How do you cover a greasy surface that is ringed with charges? That is the problem posed by our target, a nuclear transport factor 2 family protein from Actinomycetes. Its strands and helices offer leucines, isoleucines and valines, while arginines, a lysine and acidic residues nearby need either water or a polar partner.

Here is the target: MVIGSATDVAARFACADVVRASFQLIDDGHAAQAAGLYTVDGTLTLSDATKQVGDVTLRGADLHGAMLEREAAARTTVHVLTPSAFRLTGPDVAESDCHLQLYVLGDDRSASPRPRALSQVRDVLARGADGAWRISARRITILAGSR

And here is our starting design, a helical minibinder of 75 residues: MSEKERKIEELKREGFPLLGKYMRWKRFGSKYDDDEELDDMYDEVERVLSNAEKYSEEELDRAIELVEEAERIQR

Predicted structure:
């Protein structure tokens, strides 16, 4: 890994924090709050590389609605992320690429955990006028997994 | 347009939105989590849709029926 200027390092950590927080908030039961880490018209695209079906993209209000549904669901998840491959593509635009293991925890916590899915997460992030980095486009692609 | 082609178009028109809804629900909802019967229905619909021209009219009819049944369950 090659780290550039001090500005690049600060942007990398800020973006990494946004990516981590966007999943941690979901796992903590605050999925609606995670939607606030997206830009106003930000997108989440769900894709499944193991199947030949079309992608599903949620934008703006639809994405916020889906996060409210997730927050109301009686479902305990843990998202385990790798460090991101990070790149500034402009002074206020960045890309993050990492892998994600999703665990869904059942009532029997003594069972051996298995990831429900192994996915790739590709994010485009933008720094707003307020200086905050937010996700403008996220693509989560299932690479392998169970139902 | 042949009868088979009509069935393929019907299956695509109804089946792709159903699969998108299922993908969204598995990611965001818990209502149908661990429902093997529903999962099997979605897997079959996806299998047929991925290469619809290679399936018989009877297989296309069955996939269409599965879409309709899955839609009723998801309501």
């Amino acid at each position: 890994m090659v780290i550039g200027s001090a500005t690049d390092v600060a942007a990398r950590f800020a973006c990494a924090d946004v990516v981590r927080a966007s999943f941690q908030l979901i796992d903590d039961g605050h999925a609606a709050q995670a939607a606030g880490l997206y830009t106003v018209d930000g997108t989440l695209t769900l894709s499944d590389a193991t199947k030949q079906v079309g992608d599903v993209t949620l934008r703006g209000a639809d994405l916020h609605g889906a996060m409210l549904e997730r927050e109301a669901a009686a479902r305990t998840t843990v998202h385990v992320l790798t460090p991101s491959a990070f790149r500034l593509t402009g002074p206020d635009v960045a890309e993050s690429d990492c892998h994600l293991q999703l665990y869904v925890l059942g009532d029997d916590r003594s069972a051996s955990p298995r990831p429900r899915a192994l996915s790739q997460v590709r994010d485009v992030l933008a720094r707003g006028a307020d200086g905050a980095w937010r996700i403008s486009a996220r693509r989560i692609t299932i690479l392998a997994g169970s139902r | 347009m042949s009868e088979k082609e009509r069935k393929i178009e019907e299956l695509k028109r109804e089946g792709f939105p159903l699969l998108g809804k299922y993908m969204r629900w598995k990611r965001f909802g818990s209502k149908y989590d661990d429902d093997e019967e529903l999962d099997d229905m979605y897997d079959e619909v996806e299998r047929v849709l991925s290469n619809a021209e290679k399936y018989s009219e009877e297989e296309l009819d069955r996939a269409i029926e599965l879409v309709e049944e899955a839609e009723r369950i998801q309501r």

All the structures and binding outcomes we discuss are computed, and none is measured. Each mutant is made from the best design so far, which we call the parent, and every edit is in the binder.

## Mutant 1: M23Y and R72K

We begin with M23Y and R72K. In the binder's first helix, M23 grazes target L46, V53, G54 and V56, while R72, in the third, has no lasting partner. The prediction: a worse binder. No reliable pose emerges. Tyrosine may be too bulky, but we cannot separate the two edits.

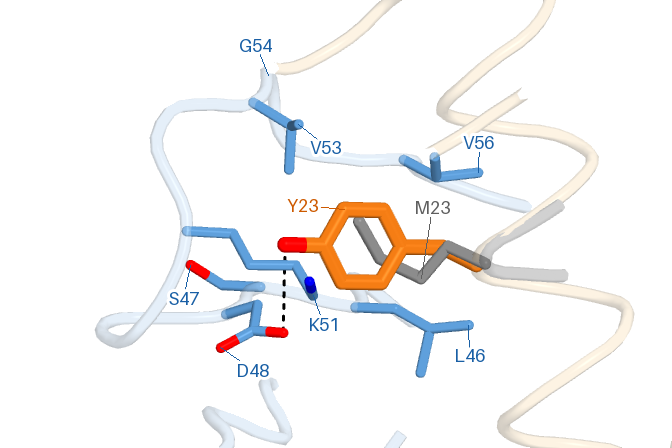
M23Y near target L46, V53 and V56, with the old side chain gray, the new one orange and target residues blue. Each close-up shows one of several predicted models, with close polar atoms joined by dashes; only those that persist from model to model count as bonds in the text.

## Mutant 2: M23W and K26Q

Now M23W comes with K26Q. Binder K26 makes a backbone hydrogen bond to target R75 and sits near the like-charged R116. Following these edits, the target is expected to be bound less well than by the parent. The docking is uncertain, and although bulk at 23 is again a suspect, either edit could be responsible.

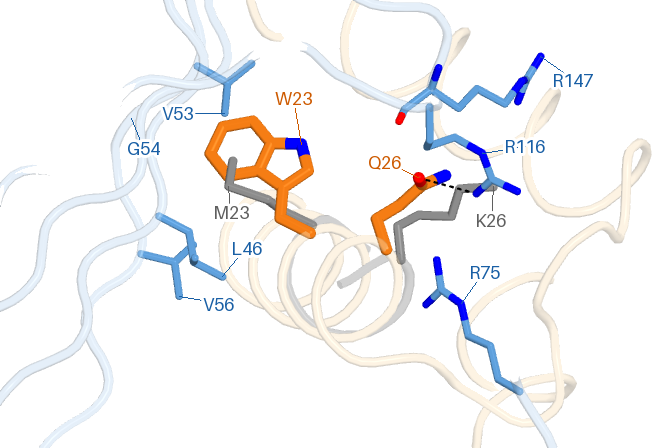
M23W and K26Q, with target L46, V56, R75 and R116.

## Mutant 3: D33H and E46L

D33H replaces a loop residue that forms a salt bridge with target R116. E46L, in the second helix, replaces one that rests on target K51 and V53 and hydrogen-bonds to the Q52 backbone. For this mutant, binding probably deteriorates. We get no trustworthy pose, but removing acids beside positive target residues is a plausible cost.

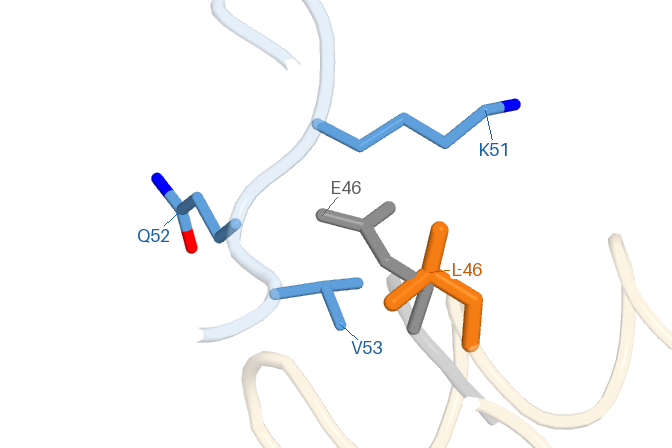
E46L beside target K51, Q52 and V53.

## Mutant 4: D43H and S50L

D43H and S50L both lie in the second helix, where D43 forms salt bridges with target K51 and R147, and S50 touches target Q52. With these edits, the modelled binder appears to hold less tightly. Its placement is unresolved, so blaming the loss of the acid is only a guess.

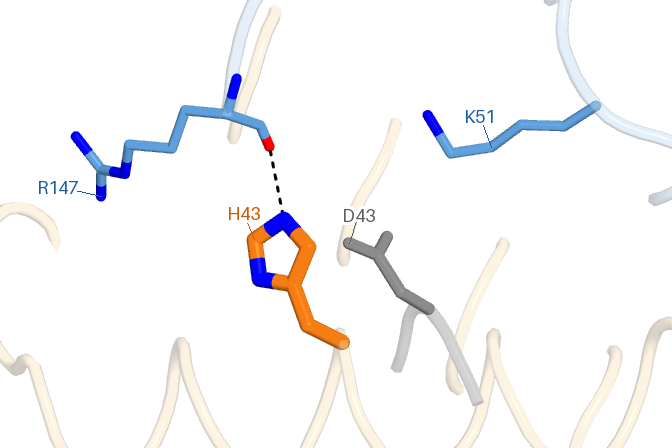
D43H with target K51 and R147.

## Mutant 5: R24W

R24W replaces a first-helix arginine that pairs with target E69. Predicted affinity stays about level with the parent's. The tryptophan lies against target L44, L58 and A66, but binder F28 loses its hold on L58 and A66, so gains and losses may cancel.

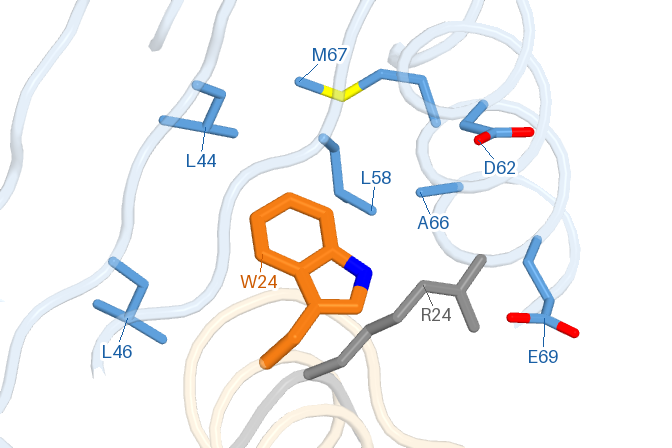
R24W among target L44, L58, A66 and E69.

## Mutant 6: R24F

R24F changes the same arginine, with its salt bridge to target E69. The prediction: a better binder, and our new parent. Phenylalanine nestles among target L44, L46, L58, A66 and M67, and the pose shifts. Binder K26 and R27 give up backbone bonds to target R75, with K26 reaching I142 and R27 bonding to S47 and H79. This ring probably fits the nonpolar patch more comfortably than the larger tryptophan.

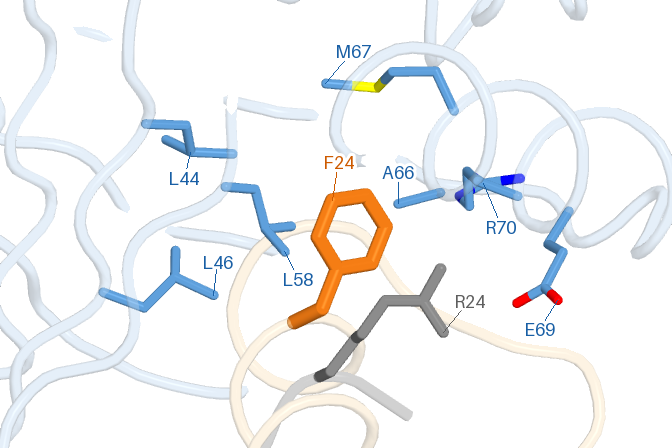
R24F among target L44, L46, L58, A66, M67 and E69.

## Mutant 7: K21H

K21H alters a first-helix lysine that only brushes target E69. Following this edit, the target is predicted to be bound far less well than by the parent. There is no dependable pose. The positive charge may matter, but so slight a contact does not explain so large a loss.

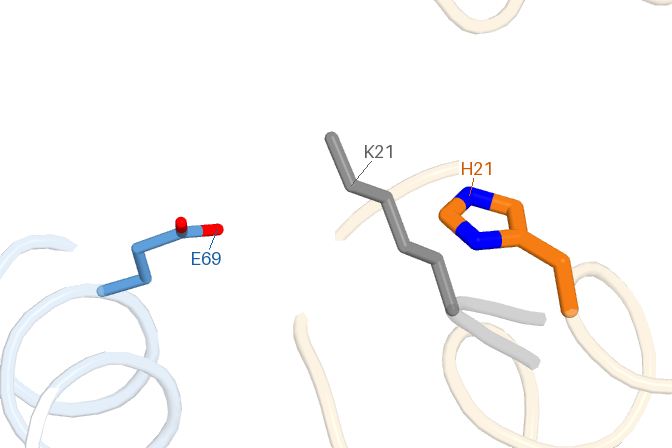
K21H beside target E69.

## Mutant 8: F24Q

F24Q puts an amide where the ring meets target L44, L46, L58, A66 and M67. For this mutant, computed binding deteriorates. Of those partners, glutamine keeps only L46, which supports the idea that the position needs nonpolar surface.

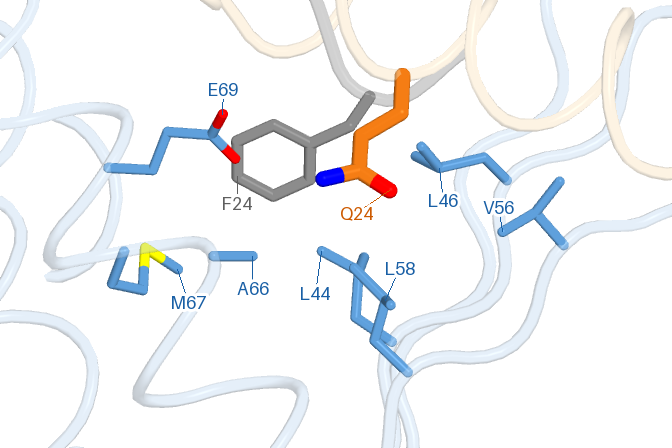
F24Q among target L44, L46, L58, A66 and M67.

## Mutant 9: F28Q

One helical turn along, we come to F28Q. Binder F28 sits among target F23, I26, L44, M67, R70 and I140, with a backbone hydrogen bond to R70. With glutamine, the modelled binder appears to hold far less tightly. It finds no convincing pose, presumably because an amide is a poor substitute in such an oily pocket.

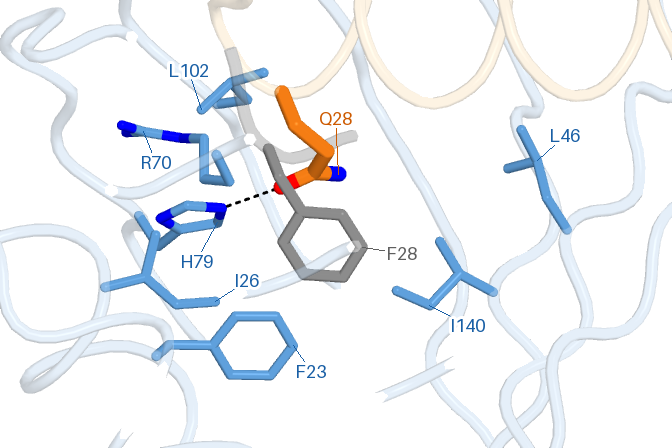
F28Q with target F23, I26, R70 and I140.

## Mutant 10: M23Y

Here M23Y comes alone, in a parent whose methionine lies against target L46, S47 and V56. Predicted affinity falls sharply. The complex is poorly defined, but this time we can blame the tyrosine, whose rigid ring probably cannot fit where a flexible chain does.

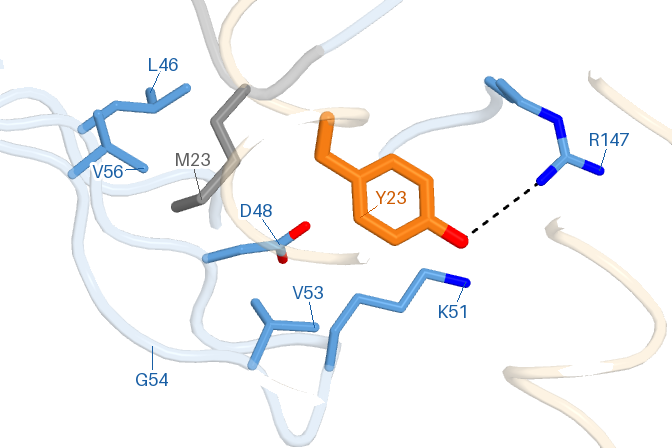
M23Y near target L46, D48, V53 and V56.

## Mutant 11: E46L

E46L also returns alone. Binder E46 now touches target V53 and K51, forming a salt bridge with the lysine. The prediction: a much worse binder. No pose can be trusted, though leucine may be ill suited to a spot beside a charge.

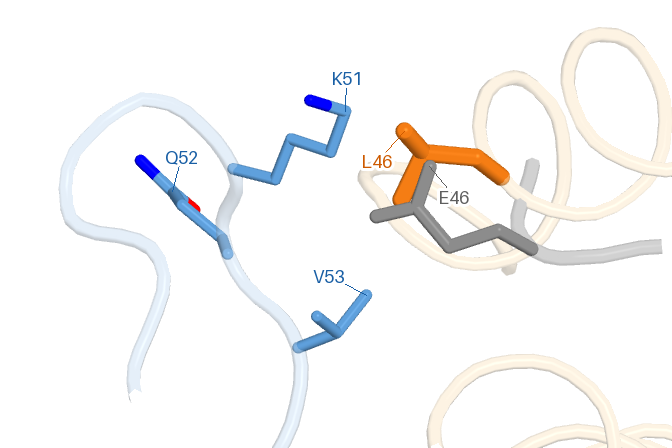
E46L with target K51, Q52 and V53.

## Mutant 12: R27Q

R27Q changes a first-helix arginine that lies across target L46, I140 and I142, hydrogen-bonds to the S47 backbone, and uses its own backbone to bond with H79. Following this edit, the target is expected to be bound about as well as by the parent, which we keep. Glutamine preserves the packing and the H79 bond, and trades target S47 for S119. The charge seems dispensable.

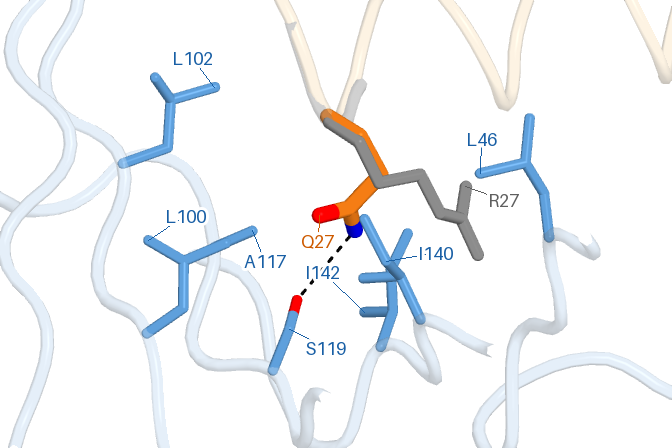
R27Q among target L46, S119, I140 and I142.

## Mutant 13: D39M

D39M replaces a second-helix aspartate resting against target R147. For this mutant, predicted binding improves, and it becomes the parent. Methionine keeps that contact and adds a backbone hydrogen bond to R147, while binder S30 gains one to target R75. Arginine has a hydrocarbon stem as well as a charge, and methionine may suit that stem.

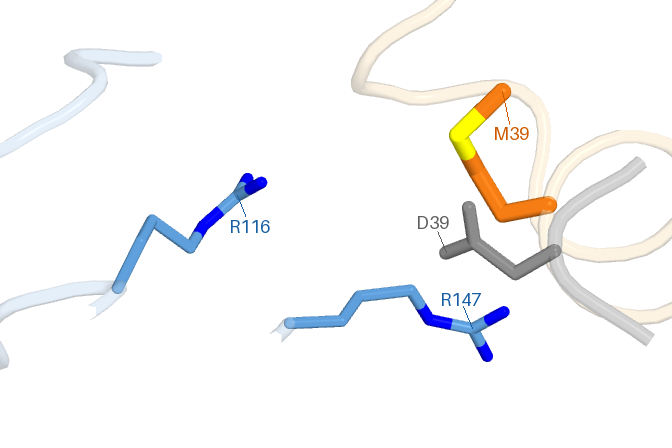
D39M with target R116 and R147.

## Mutant 14: F28I

F28I puts a branched side chain where the ring contacts target F23, I26, L44, M67 and I140. With this edit, the modelled binder appears to hold far less tightly. Isoleucine touches only target R70, and binder R27 loses its contacts with target S47 and I142. Being greasy is apparently not enough without the ring's reach.

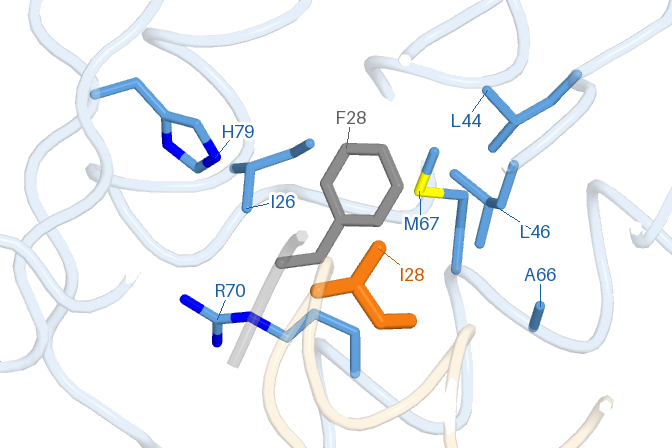
F28I with target I26, L44, M67 and R70.

## Mutant 15: M23L

M23L swaps the methionine lying against target L46 and V56. Predicted affinity falls relative to the parent. Leucine touches the same residues, so the contacts offer no explanation, although branching could make the fit less comfortable.

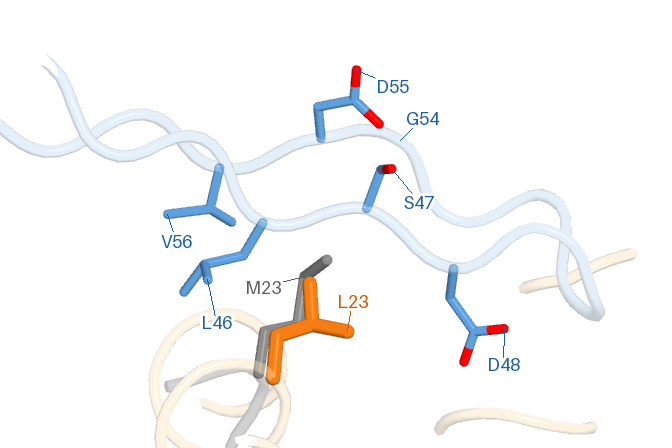
M23L near target L46, S47, D48 and V56.

## Mutant 16: R27Y

R27Y revisits the arginine that spans target L46, I140 and I142 and bonds to S47 and H79. The prediction: a worse binder. Tyrosine retains all those contacts, but binder F28 loses target M67. Perhaps the added ring disturbs its neighbour.

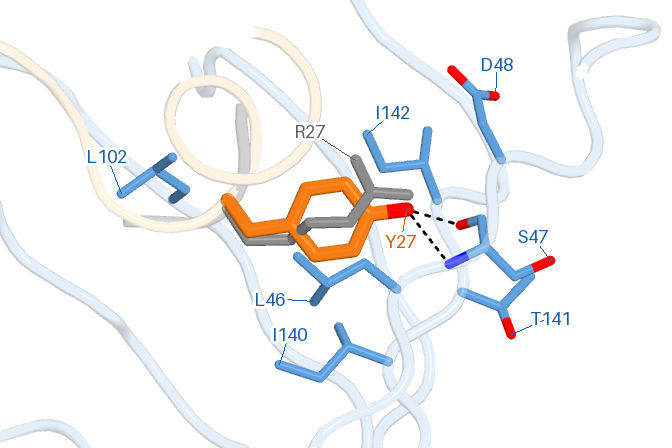
R27Y among target L46, S47, I140 and I142.

## Mutant 17: R27I and L49Y

R27I changes that same arginine, and L49Y changes a second-helix leucine with no regular target contact. Following these edits, the target is predicted to be bound far better than by the parent, so both go forward. Isoleucine keeps target L46, I140, I142 and H79 but drops the S47 bond, and tyrosine reaches target V53.

Binder F16, L19 and M23 gain contacts with target V56, V53 and D48, respectively, although F24 loses target L44 and M39 its bond to R147. Broader nonpolar packing is a likely reason for the gain, but neither edit can take the credit alone.

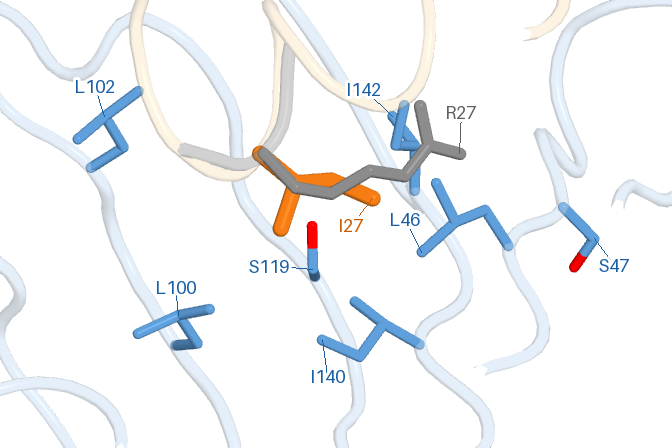
R27I among target L46, L100, L102, I140 and I142.

## Mutant 18: G20S

G20S adds a side chain where the first helix skims target L46 and V56. For this mutant, binding probably persists unchanged, and the parent stays. Serine meets target V56 as binder M23 lets go of it, which looks like an even trade.

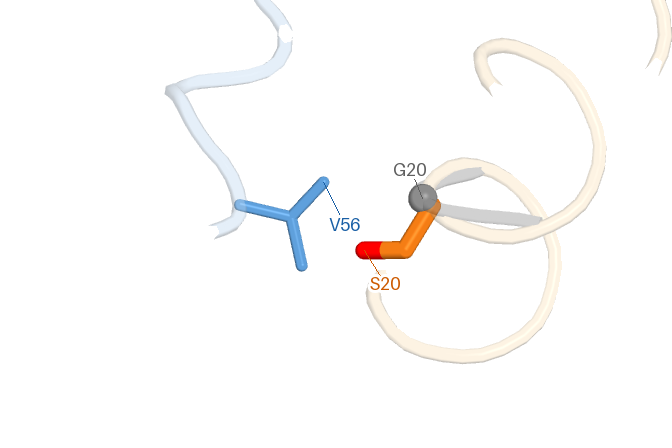
G20S beside target V56.

## Mutant 19: E46T

E46T replaces a glutamate that now rests on target K51, close to the like-charged D48. With threonine, the modelled binder appears to hold about as tightly, so we keep the parent. The K51 contact survives. A small polar residue seems sufficient here, perhaps because losing the charge also eases repulsion.

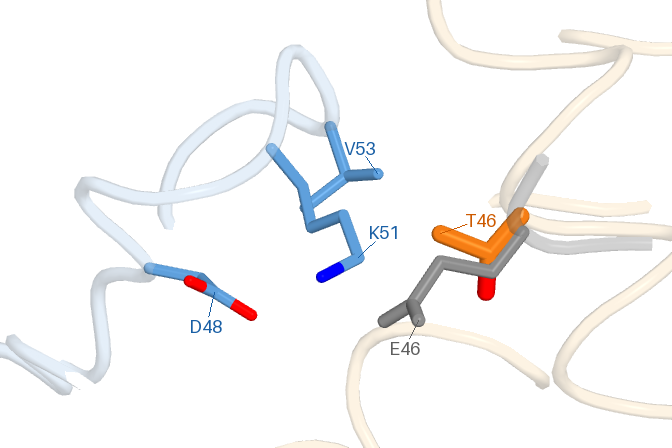
E46T with target D48, K51 and V53.

## What this target wants

The best design is mutant 17, which carries R24F, R27I, D39M and L49Y. It is predicted to bind far better than the start, with a confidently modelled interface.

Here is its sequence: MSEKERKIEELKREGFPLLGKYMFWKIFGSKYDDDEELMDMYDEVERVYSNAEKYSEEELDRAIELVEEAERIQR

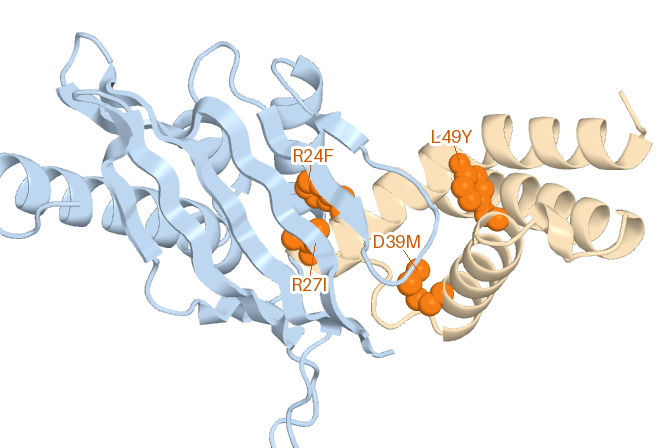
The final complex, with the target pale blue, the binder pale orange and side chains that differ from the start as orange spheres.

The predictions favor a nonpolar face on the binder's first helix. That means phenylalanine at 28 for the pocket around target F23 and I26, phenylalanine at 24 against target L58, A66 and M67, and flexible methionine at 23. They also favor isoleucine at 27, against target I140 and I142, together with tyrosine at 49, against target V53.

Around that core, they favor methionine at 39 beside target R147, which also forms salt bridges with binder E36, D40 and D43. Binder position 46 accepts a polar residue, either glutamate or threonine.

What should we avoid in the binder? The predictions disfavor tyrosine or leucine at 23, glutamine at 24, glutamine or isoleucine at 28, tyrosine at 27, histidine at 21 and leucine at 46. Nonpolar surface appears to help only where its shape fits and the charged rim still has suitable partners.